A binder for this site on a CZB domain-containing protein from an unclassified Acidovorax had to cope with mixed chemistry. The largely helical surface set arginines and lysines among acidic residues, small polar groups and greasy isoleucines. Charges needed partners or water, while hydrocarbon needed cover.

Target sequence: MALAAPSVQGVNLDSAIKAHAQWRTKLRDAAKKHQQLDADTIRRDDCCELGRWLHGKGQGSYGALPAFQSLVDKHRDFHEVAGAIAQTINRGNYADAEQALEGNTPFSQASSAVGAAIIQLRNSL

Starting binder sequence: DELEEFMENLRNKIKRFREIIKRYNPILYDLLQDLIERIAKAMKKKRDGDDDDDDDIEDAFRDIVADFQDIQNMFIELIKEERRRR

In silico complex, binder last:
Amino acid sequence: MALAAPSVQGVNLDSAIKAHAQWRTKLRDAAKKHQQLDADTIRRDDCCELGRWLHGKGQGSYGALPAFQSLVDKHRDFHEVAGAIAQTINRGNYADAEQALEGNTPFSQASSAVGAAIIQLRNSL
Amino acid sequence: DELEEFMENLRNKIKRFREIIKRYNPILYDLLQDLIERIAKAMKKKRDGDDDDDDDIEDAFRDIVADFQDIQNMFIELIKEERRRR
């Protein structure tokens, strides 16, 4: 039996945490380089690998679990915050976007909440 | 130079926290290991001597500090949830 990261019916939860943990760096880089982002796609909670699973096979298999429902909520909240920062960048408000990416911000709160929710789901399975 | 000292102190703090939690949560352990590796990469980049890199290194460090705080908050949230189940 492999002792590597667990896979839950089409999703790797360890990969999902790492993918979501990279958004601070991605958004700061875009702000520094004055790049335009697809804020509408970033805001959606159903376009990333985790999001597709949550709204697809994951919902069918685990939708009744409180930990699953919590992850759906925290994941949606995270994408809303990330999308708002991407929109701030698209409007040219780069200093405001970088400030929103600091510690102890709504972005930090959403990021740690989705990470904790992924772990709590993994522990419930 | 002050930045390098701060980076090394942060790296050591993260290593100590990683050892504390290594038996509690392998996912958090892996996230902390990723931070340690990001610090090592930034320190190597600083030591390789490209003056244009200093602003990028400071931004990377700022992001590492914030990500470490987020991981600590994840751990706190998991402990609080474990206590509620009692």
């Amino acid at each position: 039996m492999a002792l590597a990261a667990p896979s839950v019916q089409g999703v790797n939860l360890d990969s999902a945490i790492k993918a979501h943990a990279q958004w601070r760096t991605k958004l700061r880089d875009a702000a520094k380089k004055h790049q335009q982002l697809d804020a509408d796609t970033i805001r959606r909670d159903d376009c990333c690998e985790l999001g597709r699973w949550l709204h697809g096979k994951g919902q069918g298999s685990y939708g009744a679990l409180p930990a699953f429902q919590s992850l759906v909520d925290k994941h949606r909240d995270f994408h809303e915050v990330a999308g708002a920062i991407a929109q701030t960048i698209n409007r040219g408000n780069y200093a405001d976007a970088e400030q929103a990416l600091e510690g102890n911000t709504p972005f930090s709160q959403a990021s740690s909440a989705v990470g904790a929710a992924i772990i709590q789901l993994r522990n419930s399975l | 130079d002050e930045l390098e000292e701060f980076m090394e102190n942060l790296r050591n703090k993260i290593k100590r926290f990683r050892e504390i939690i290594k038996r509690y949560n392998p996912i958090l352990y892996d996230l902390l290991q990723d931070l340690i590796e990001r610090i090592a990469k930034a320190m190597k980049k600083k030591r390789d001597g490209d003056d244009d890199d200093d602003d990028d290194i400071e931004d990377a460090f700022r992001d590492i500090v914030a990500d470490f705080q987020d991981i600590q908050n994840m751990f706190i949230e998991l402990i609080k949830e474990e206590r509620r189940r009692r």

The binder, an 86-residue miniprotein, met the target with its second and third helices. All structures here were predicted, and every verdict on binding was computed from them, not measured. Each mutant carried swaps in the binder and was compared with the parent, the best design up to that point.

## Mutant 1: position 63

Alanine went in place of Asp63, which lay against target Arg24 and Arg28 and formed a salt bridge with the latter. The modelled interaction got weaker. Ala63 touched only Arg28, and binder Asp59 lost its contact with that arginine. Leaving the positive charge without an acidic partner was the likely cost.

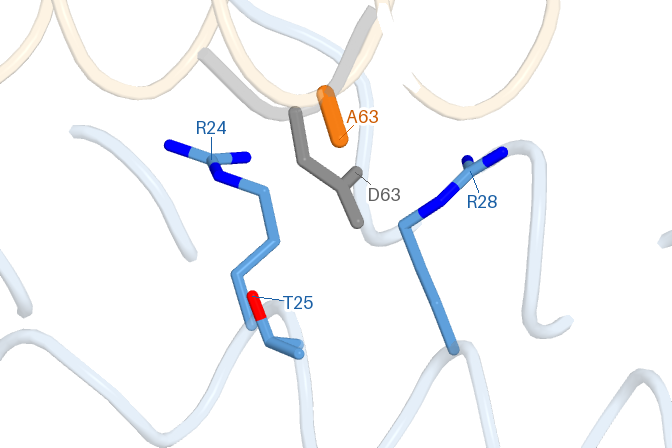
Alanine in place of Asp63 near target Arg24, Thr25 and Arg28, with the old side chain gray, the new one orange and target residues blue. Dashes in these pictures mark polar contacts in a single prediction; only those that persist from model to model count as bonds in the text.

## Mutant 2: position 62

Glutamine stood in place of Arg62, which paired with target Glu102 but sat near the like charge of target Arg28. The modelled interaction hardly changed, and the parent stayed. Gln62 made no lasting contact, so perhaps an attraction and a repulsion had vanished together.

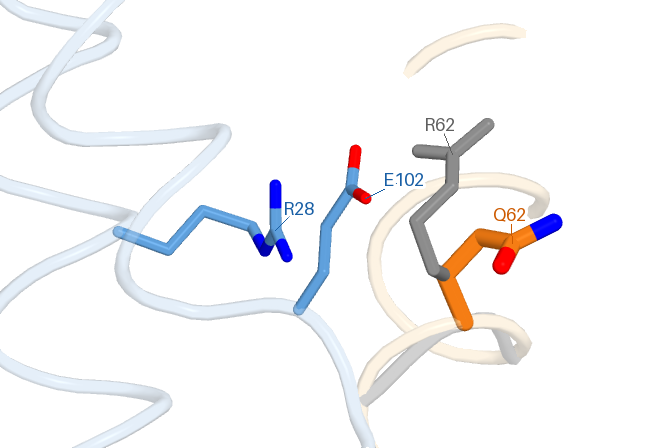
Glutamine in place of Arg62, with target Arg28 and Glu102.

## Mutant 3: positions 27 and 63

This mutant had glycine in place of Ile27 and proline in place of Asp63. The isoleucine had nestled against target Asp14, Ile17, Ile119 and Arg122; the aspartate had bridged to Arg28. The modelled interaction held about level, and neither swap was kept.

Gly27 only grazed Asp14, and Pro63 rested on Arg28. However, binder Leu31 reached target Ala21, and binder Asp59 took over the bridge to Arg28, which may have offset the losses.

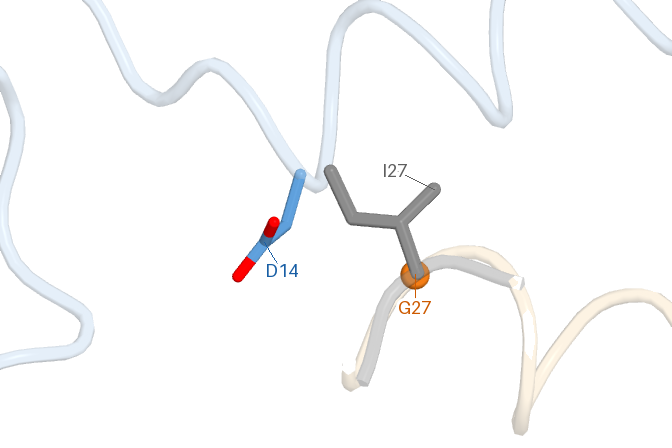
Glycine in place of Ile27 near target Asp14, with the old binder overlaid on the new pose.

## Mutant 4: positions 26 and 38

Glutamate went in place of Pro26, which had no stable contact, and tyrosine in place of Arg38, which brushed target Thr25. The pair weakened the modelled interaction. Glu26 just reached target Arg122 and Tyr38 skimmed Thr25, contacts too faint to explain the decline.

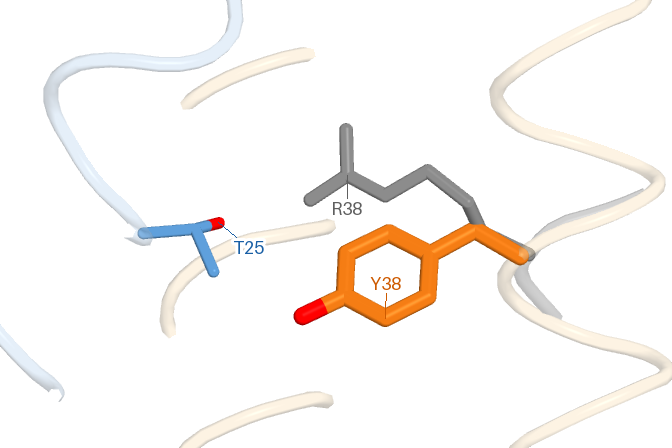
Tyrosine in place of Arg38, with target Thr25.

## Mutant 5: positions 34 and 74

Glutamine in place of Asp34 came with leucine in place of Met74. The aspartate had formed a salt bridge with target Lys18, and the methionine had covered target Ser112 and Gly115. The modelled interaction became much weaker. Neutral Gln34 scarcely met Lys18, while branched Leu74 sat on Gly115 and Ala116. Either the lost charge pair or the altered fit could have been responsible.

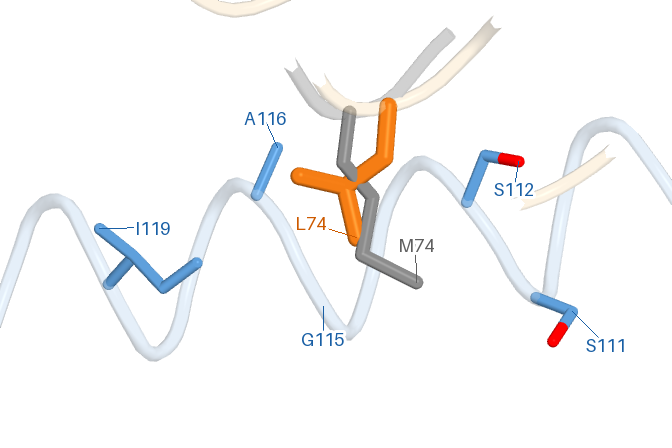
Leucine in place of Met74, with target Ser111, Ser112, Gly115, Ala116 and Ile119.

## Mutant 6: positions 63 and 78

Lysine went in place of Asp63, the partner of target Arg28, and isoleucine in place of Leu78, which lay on target Ile119 and Gln120. The modelled interaction weakened sharply.

Lys63 turned to target Thr25, and Ile78 touched Ala116 and Ile119. Binder Asp59 again bridged to Arg28, this time without making up the difference. A positive charge near the target's arginines was a plausible liability, though the swap at 78 may have contributed.

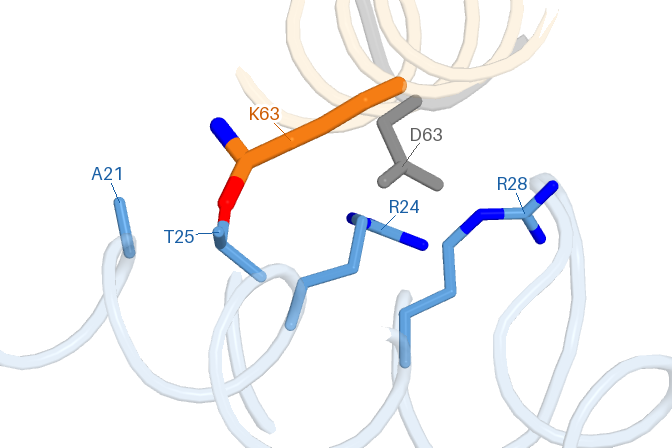
Lysine in place of Asp63, with target Ala21, Arg24, Thr25 and Arg28.

## Mutant 7: positions 30 and 66

Serine was put in place of Asp30, which sat near the like charge of target Asp14, and glycine in place of Ala66, which leaned on target Arg24. The modelled interaction got stronger, and this mutant became the parent.

Ser30 hydrogen-bonded to target Lys18, and the Gly66 backbone to Arg24. Binder Asp70 added a hydrogen bond to target Ser111, while binder Arg62 settled against Arg28. Relieved repulsion and a closer approach both seemed plausible, but neither swap was tested alone.

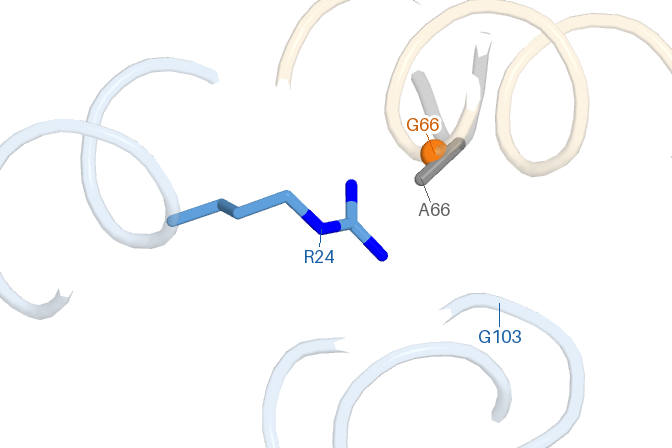
Glycine in place of Ala66, with target Arg24 and Gly103.

## Mutant 8: positions 38 and 78

Glutamine went in place of Arg38, now hydrogen-bonded to target Thr25, and alanine in place of Leu78, which covered target Ile119 and Gln120. A weaker modelled interaction followed. Gln38 lost touch, Ala78 barely reached the target, and binder Asp70 lost its bond to Ser111. Both shorter side chains probably left gaps.

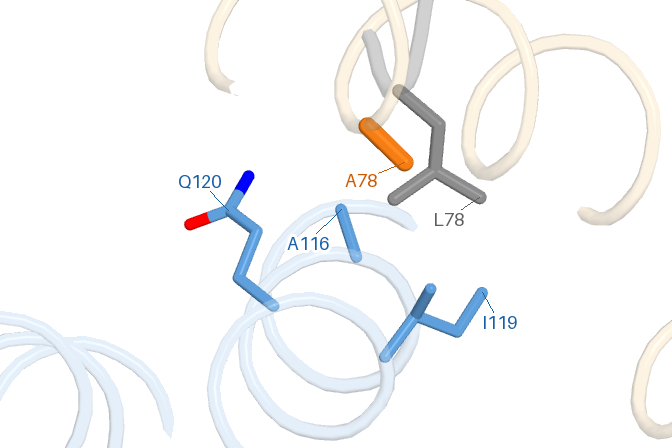
Alanine in place of Leu78, with target Ala116, Ile119 and Gln120.

## Mutant 9: position 26

The sole swap was aspartate in place of Pro26, which had no persistent contact with the target. The modelled interaction was far weaker.

Asp26 made no lasting contact either, but binder Ile27 slipped off target Asp14 and Arg122, binder Leu28 left Ile119, and binder Arg23 neared the like charge of Arg122. Proline's rigid ring may have positioned its neighbours, which would also fit the decline in mutant 4.

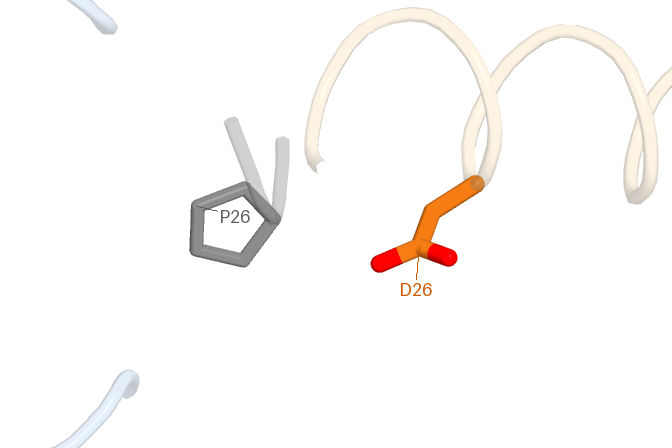
Aspartate in place of Pro26, with the old binder overlaid on the new pose and no target residue near enough to draw.

## Mutant 10: position 62

Glutamate was tried in place of Arg62, which rested against target Arg28. The modelled interaction weakened, even though Glu62 formed a salt bridge with that arginine. The new contact did not explain the result. Possibly another acid was unwelcome near target Glu102, a problem neutral glutamine would have avoided.

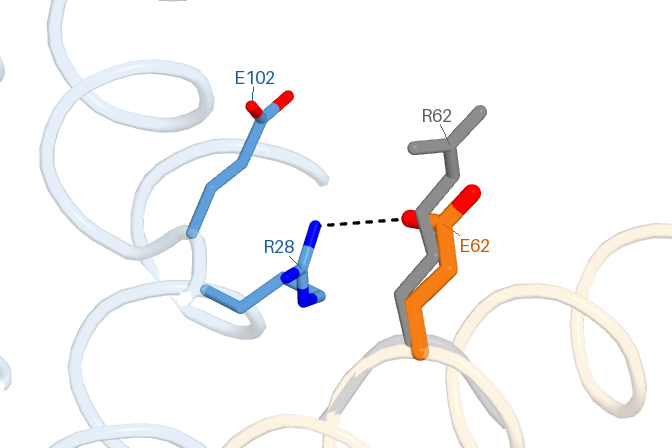
Glutamate in place of Arg62, with target Arg28 and Glu102.

## Mutant 11: position 27

Methionine went in place of Ile27, which in this parent touched target Asp14, Ile17 and Arg122. The modelled interaction strengthened, making this mutant the new parent.

Met27 kept those contacts and also reached target Leu13 and Ile119, while binder Leu78 picked up Ala116. The longer, flexible chain probably fitted further into the hydrophobic patch. Since glycine had been tolerated in mutant 3, this looked like a chance for extra packing rather than a strict requirement.

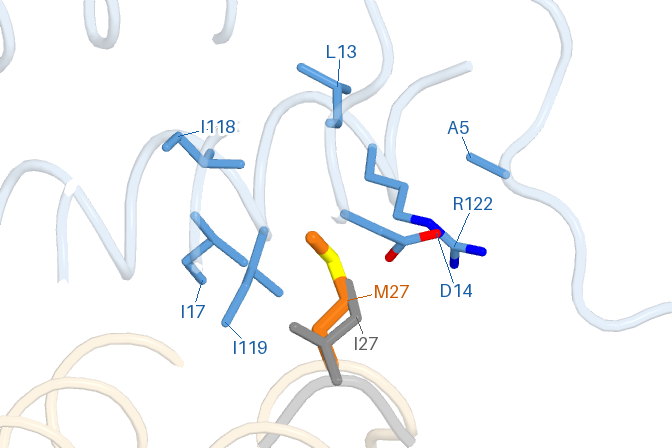
Methionine in place of Ile27, with target Leu13, Asp14, Ile17, Ile119 and Arg122 among the residues drawn.

## Mutant 12: positions 27 and 67

Isoleucine returned in place of Met27, which spanned target Leu13, Ile17 and Ile119, and phenylalanine went in place of Asp67, a salt-bridge partner of target Arg24. The modelled interaction got weaker.

Ile27 missed Leu13 and Ile17, and Phe67 lay on target Ala21. Binder Ser30 and Arg38 also lost their hydrogen bonds. Undoing the previous gain likely accounted for some of the drop, leaving the cost of the lost bridge uncertain.

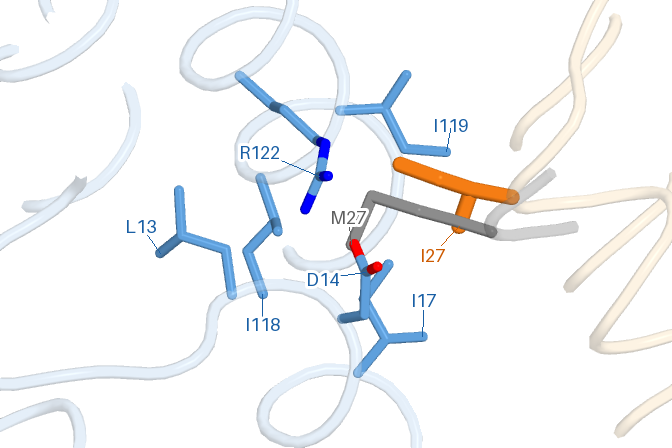
Isoleucine in place of Met27, with nearby target residues including Leu13, Ile17 and Ile119.

## Mutant 13: positions 45 and 77

Leucine in place of Lys45, which had no regular contact, accompanied serine in place of Glu77, which lay on target Ala116. The modelled interaction was essentially unchanged, so the parent stood. Leu45 stayed clear and Ser77 only brushed Ala116 and Gln120, suggesting that the glutamate had contributed little.

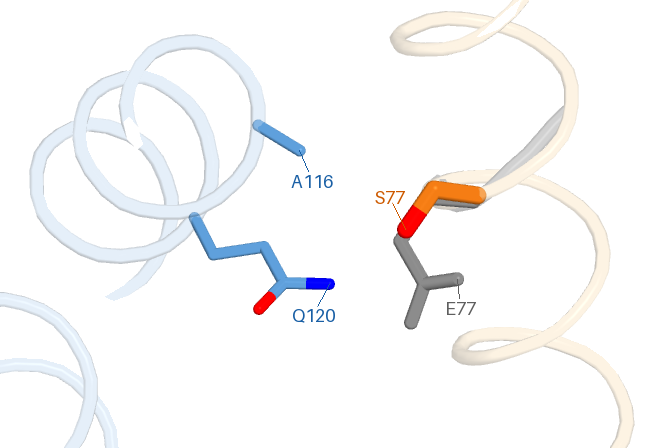
Serine in place of Glu77, with target Ala116 and Gln120.

## Mutant 14: positions 70 and 78

Glutamate went in place of Asp70, which bonded to target Arg24, Ser108, Ser111 and Ser112, and proline in place of Leu78, which covered target Ala116, Ile119 and Gln120. The result was a much weaker modelled interaction.

Glu70 preserved the aspartate's contacts, but Pro78 held none, and binder Asp59, Arg62 and Glu81 all lost packing. Proline, which disrupts helical hydrogen bonding, was the likelier culprit, although the swaps were not separated.

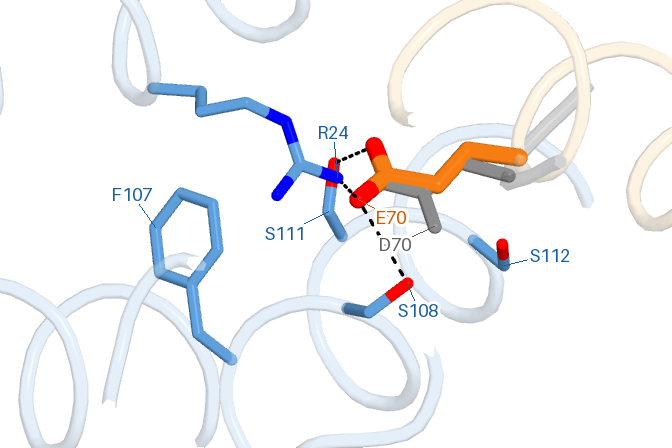
Glutamate in place of Asp70, with target Arg24, Phe107, Ser108, Ser111 and Ser112.

## Mutant 15: positions 33 and 81

This mutant carried glutamate in place of Gln33, which had no firm contact, and aspartate in place of Glu81, which touched target Gln120. The modelled interaction stayed about the same, and the swaps were dropped. Glu33 found no partner, and the shorter Asp81 apparently sufficed to reach Gln120.

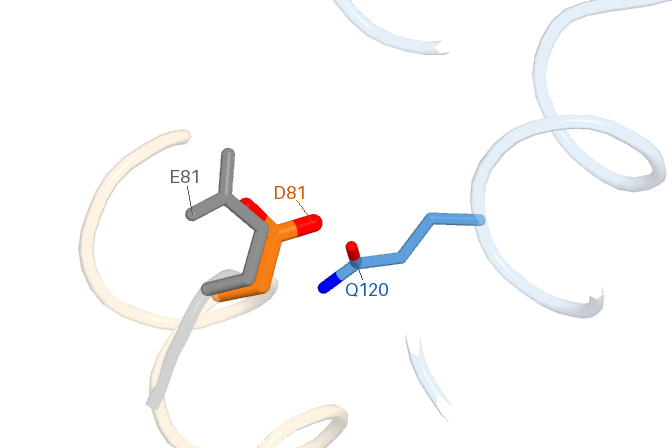
Aspartate in place of Glu81, with target Gln120.

## Mutant 16: position 59

Serine went in place of Asp59, which touched target Arg28, bridged to Lys32 and sat near the like charge of Glu98. Little changed in the modelled interaction, and the parent remained. Ser59 hydrogen-bonded to Lys32, which, along with relief from repulsion, may have balanced the lost bridge.

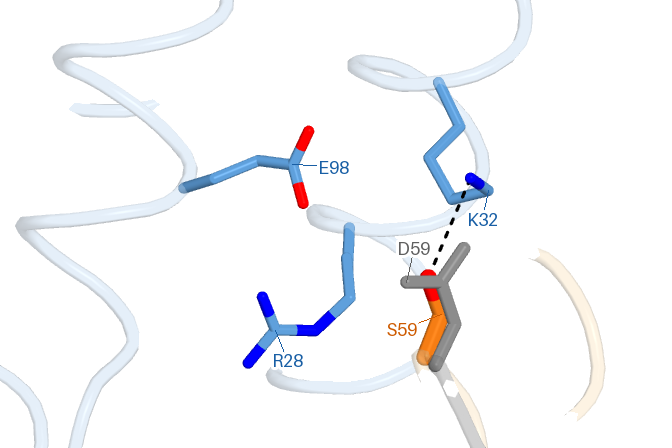
Serine in place of Asp59, with target Arg28, Lys32 and Glu98.

## Mutant 17: position 53

Leucine was put in place of Asp53, which had no sustained contact. The modelled interaction held steady, and the swap was not kept. Leu53 also stayed off the target, presumably too distant for its chemistry to matter.

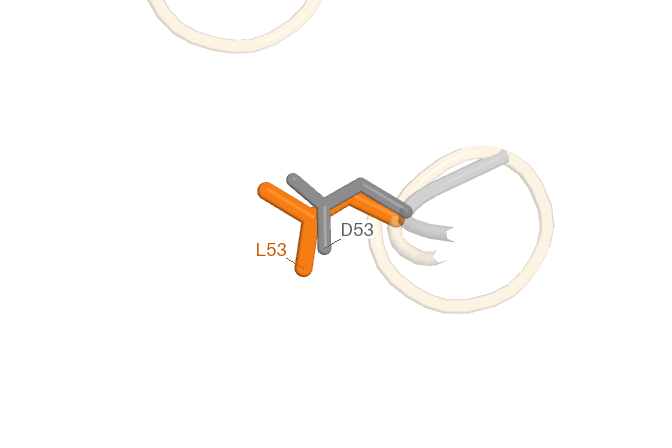
Leucine in place of Asp53, with no target residue near enough to draw.

## The resulting design

The best design was mutant 11, with methionine in place of Ile27, serine in place of Asp30 and glycine in place of Ala66. Its modelled interaction was far stronger than the starting binder's, and its interface was confidently predicted.

Final binder sequence: DELEEFMENLRNKIKRFREIIKRYNPMLYSLLQDLIERIAKAMKKKRDGDDDDDDDIEDAFRDIVGDFQDIQNMFIELIKEERRRR

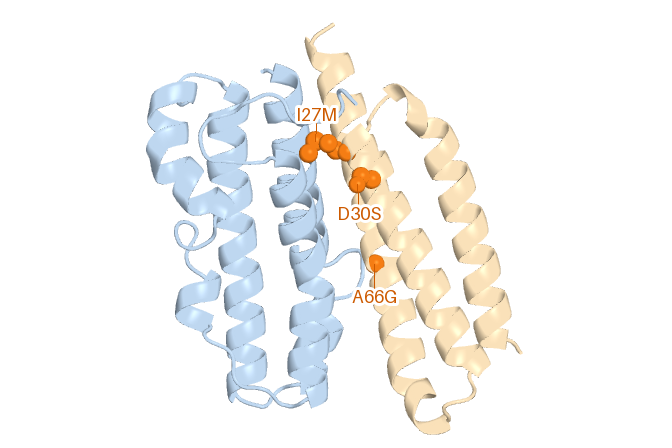
The whole final complex, with the target pale blue, the binder pale orange and side chains that differ from the start as orange spheres.

The predictions favored hydrophobic cover around target Leu13, Ile17 and Ile119, supplied by binder Met27, Leu28, Leu31 and Leu78, with Met74 over target Gly115. They favored acids facing the target's positive charges: binder Asp34 at Lys18, Asp63 at Arg28, and Asp67 and Asp70 at Arg24. Small, neutral Ser30 and Gly66 helped as a pair. Apart from Met27 and Asp63, the evidence for these positions came from contacts or combined swaps.

Binder positions 33, 45, 53, 59, 77 and 81 tolerated the changes tried. The predictions argued against replacing Pro26 with an acid, putting glutamate at 62, or using alanine or lysine at 63, and every mutant that altered Leu78 fared worse. Overall, they favored a long, flexible hydrophobic side chain at 27, and acids where the target's positive charges had no acidic neighbour competing for the space.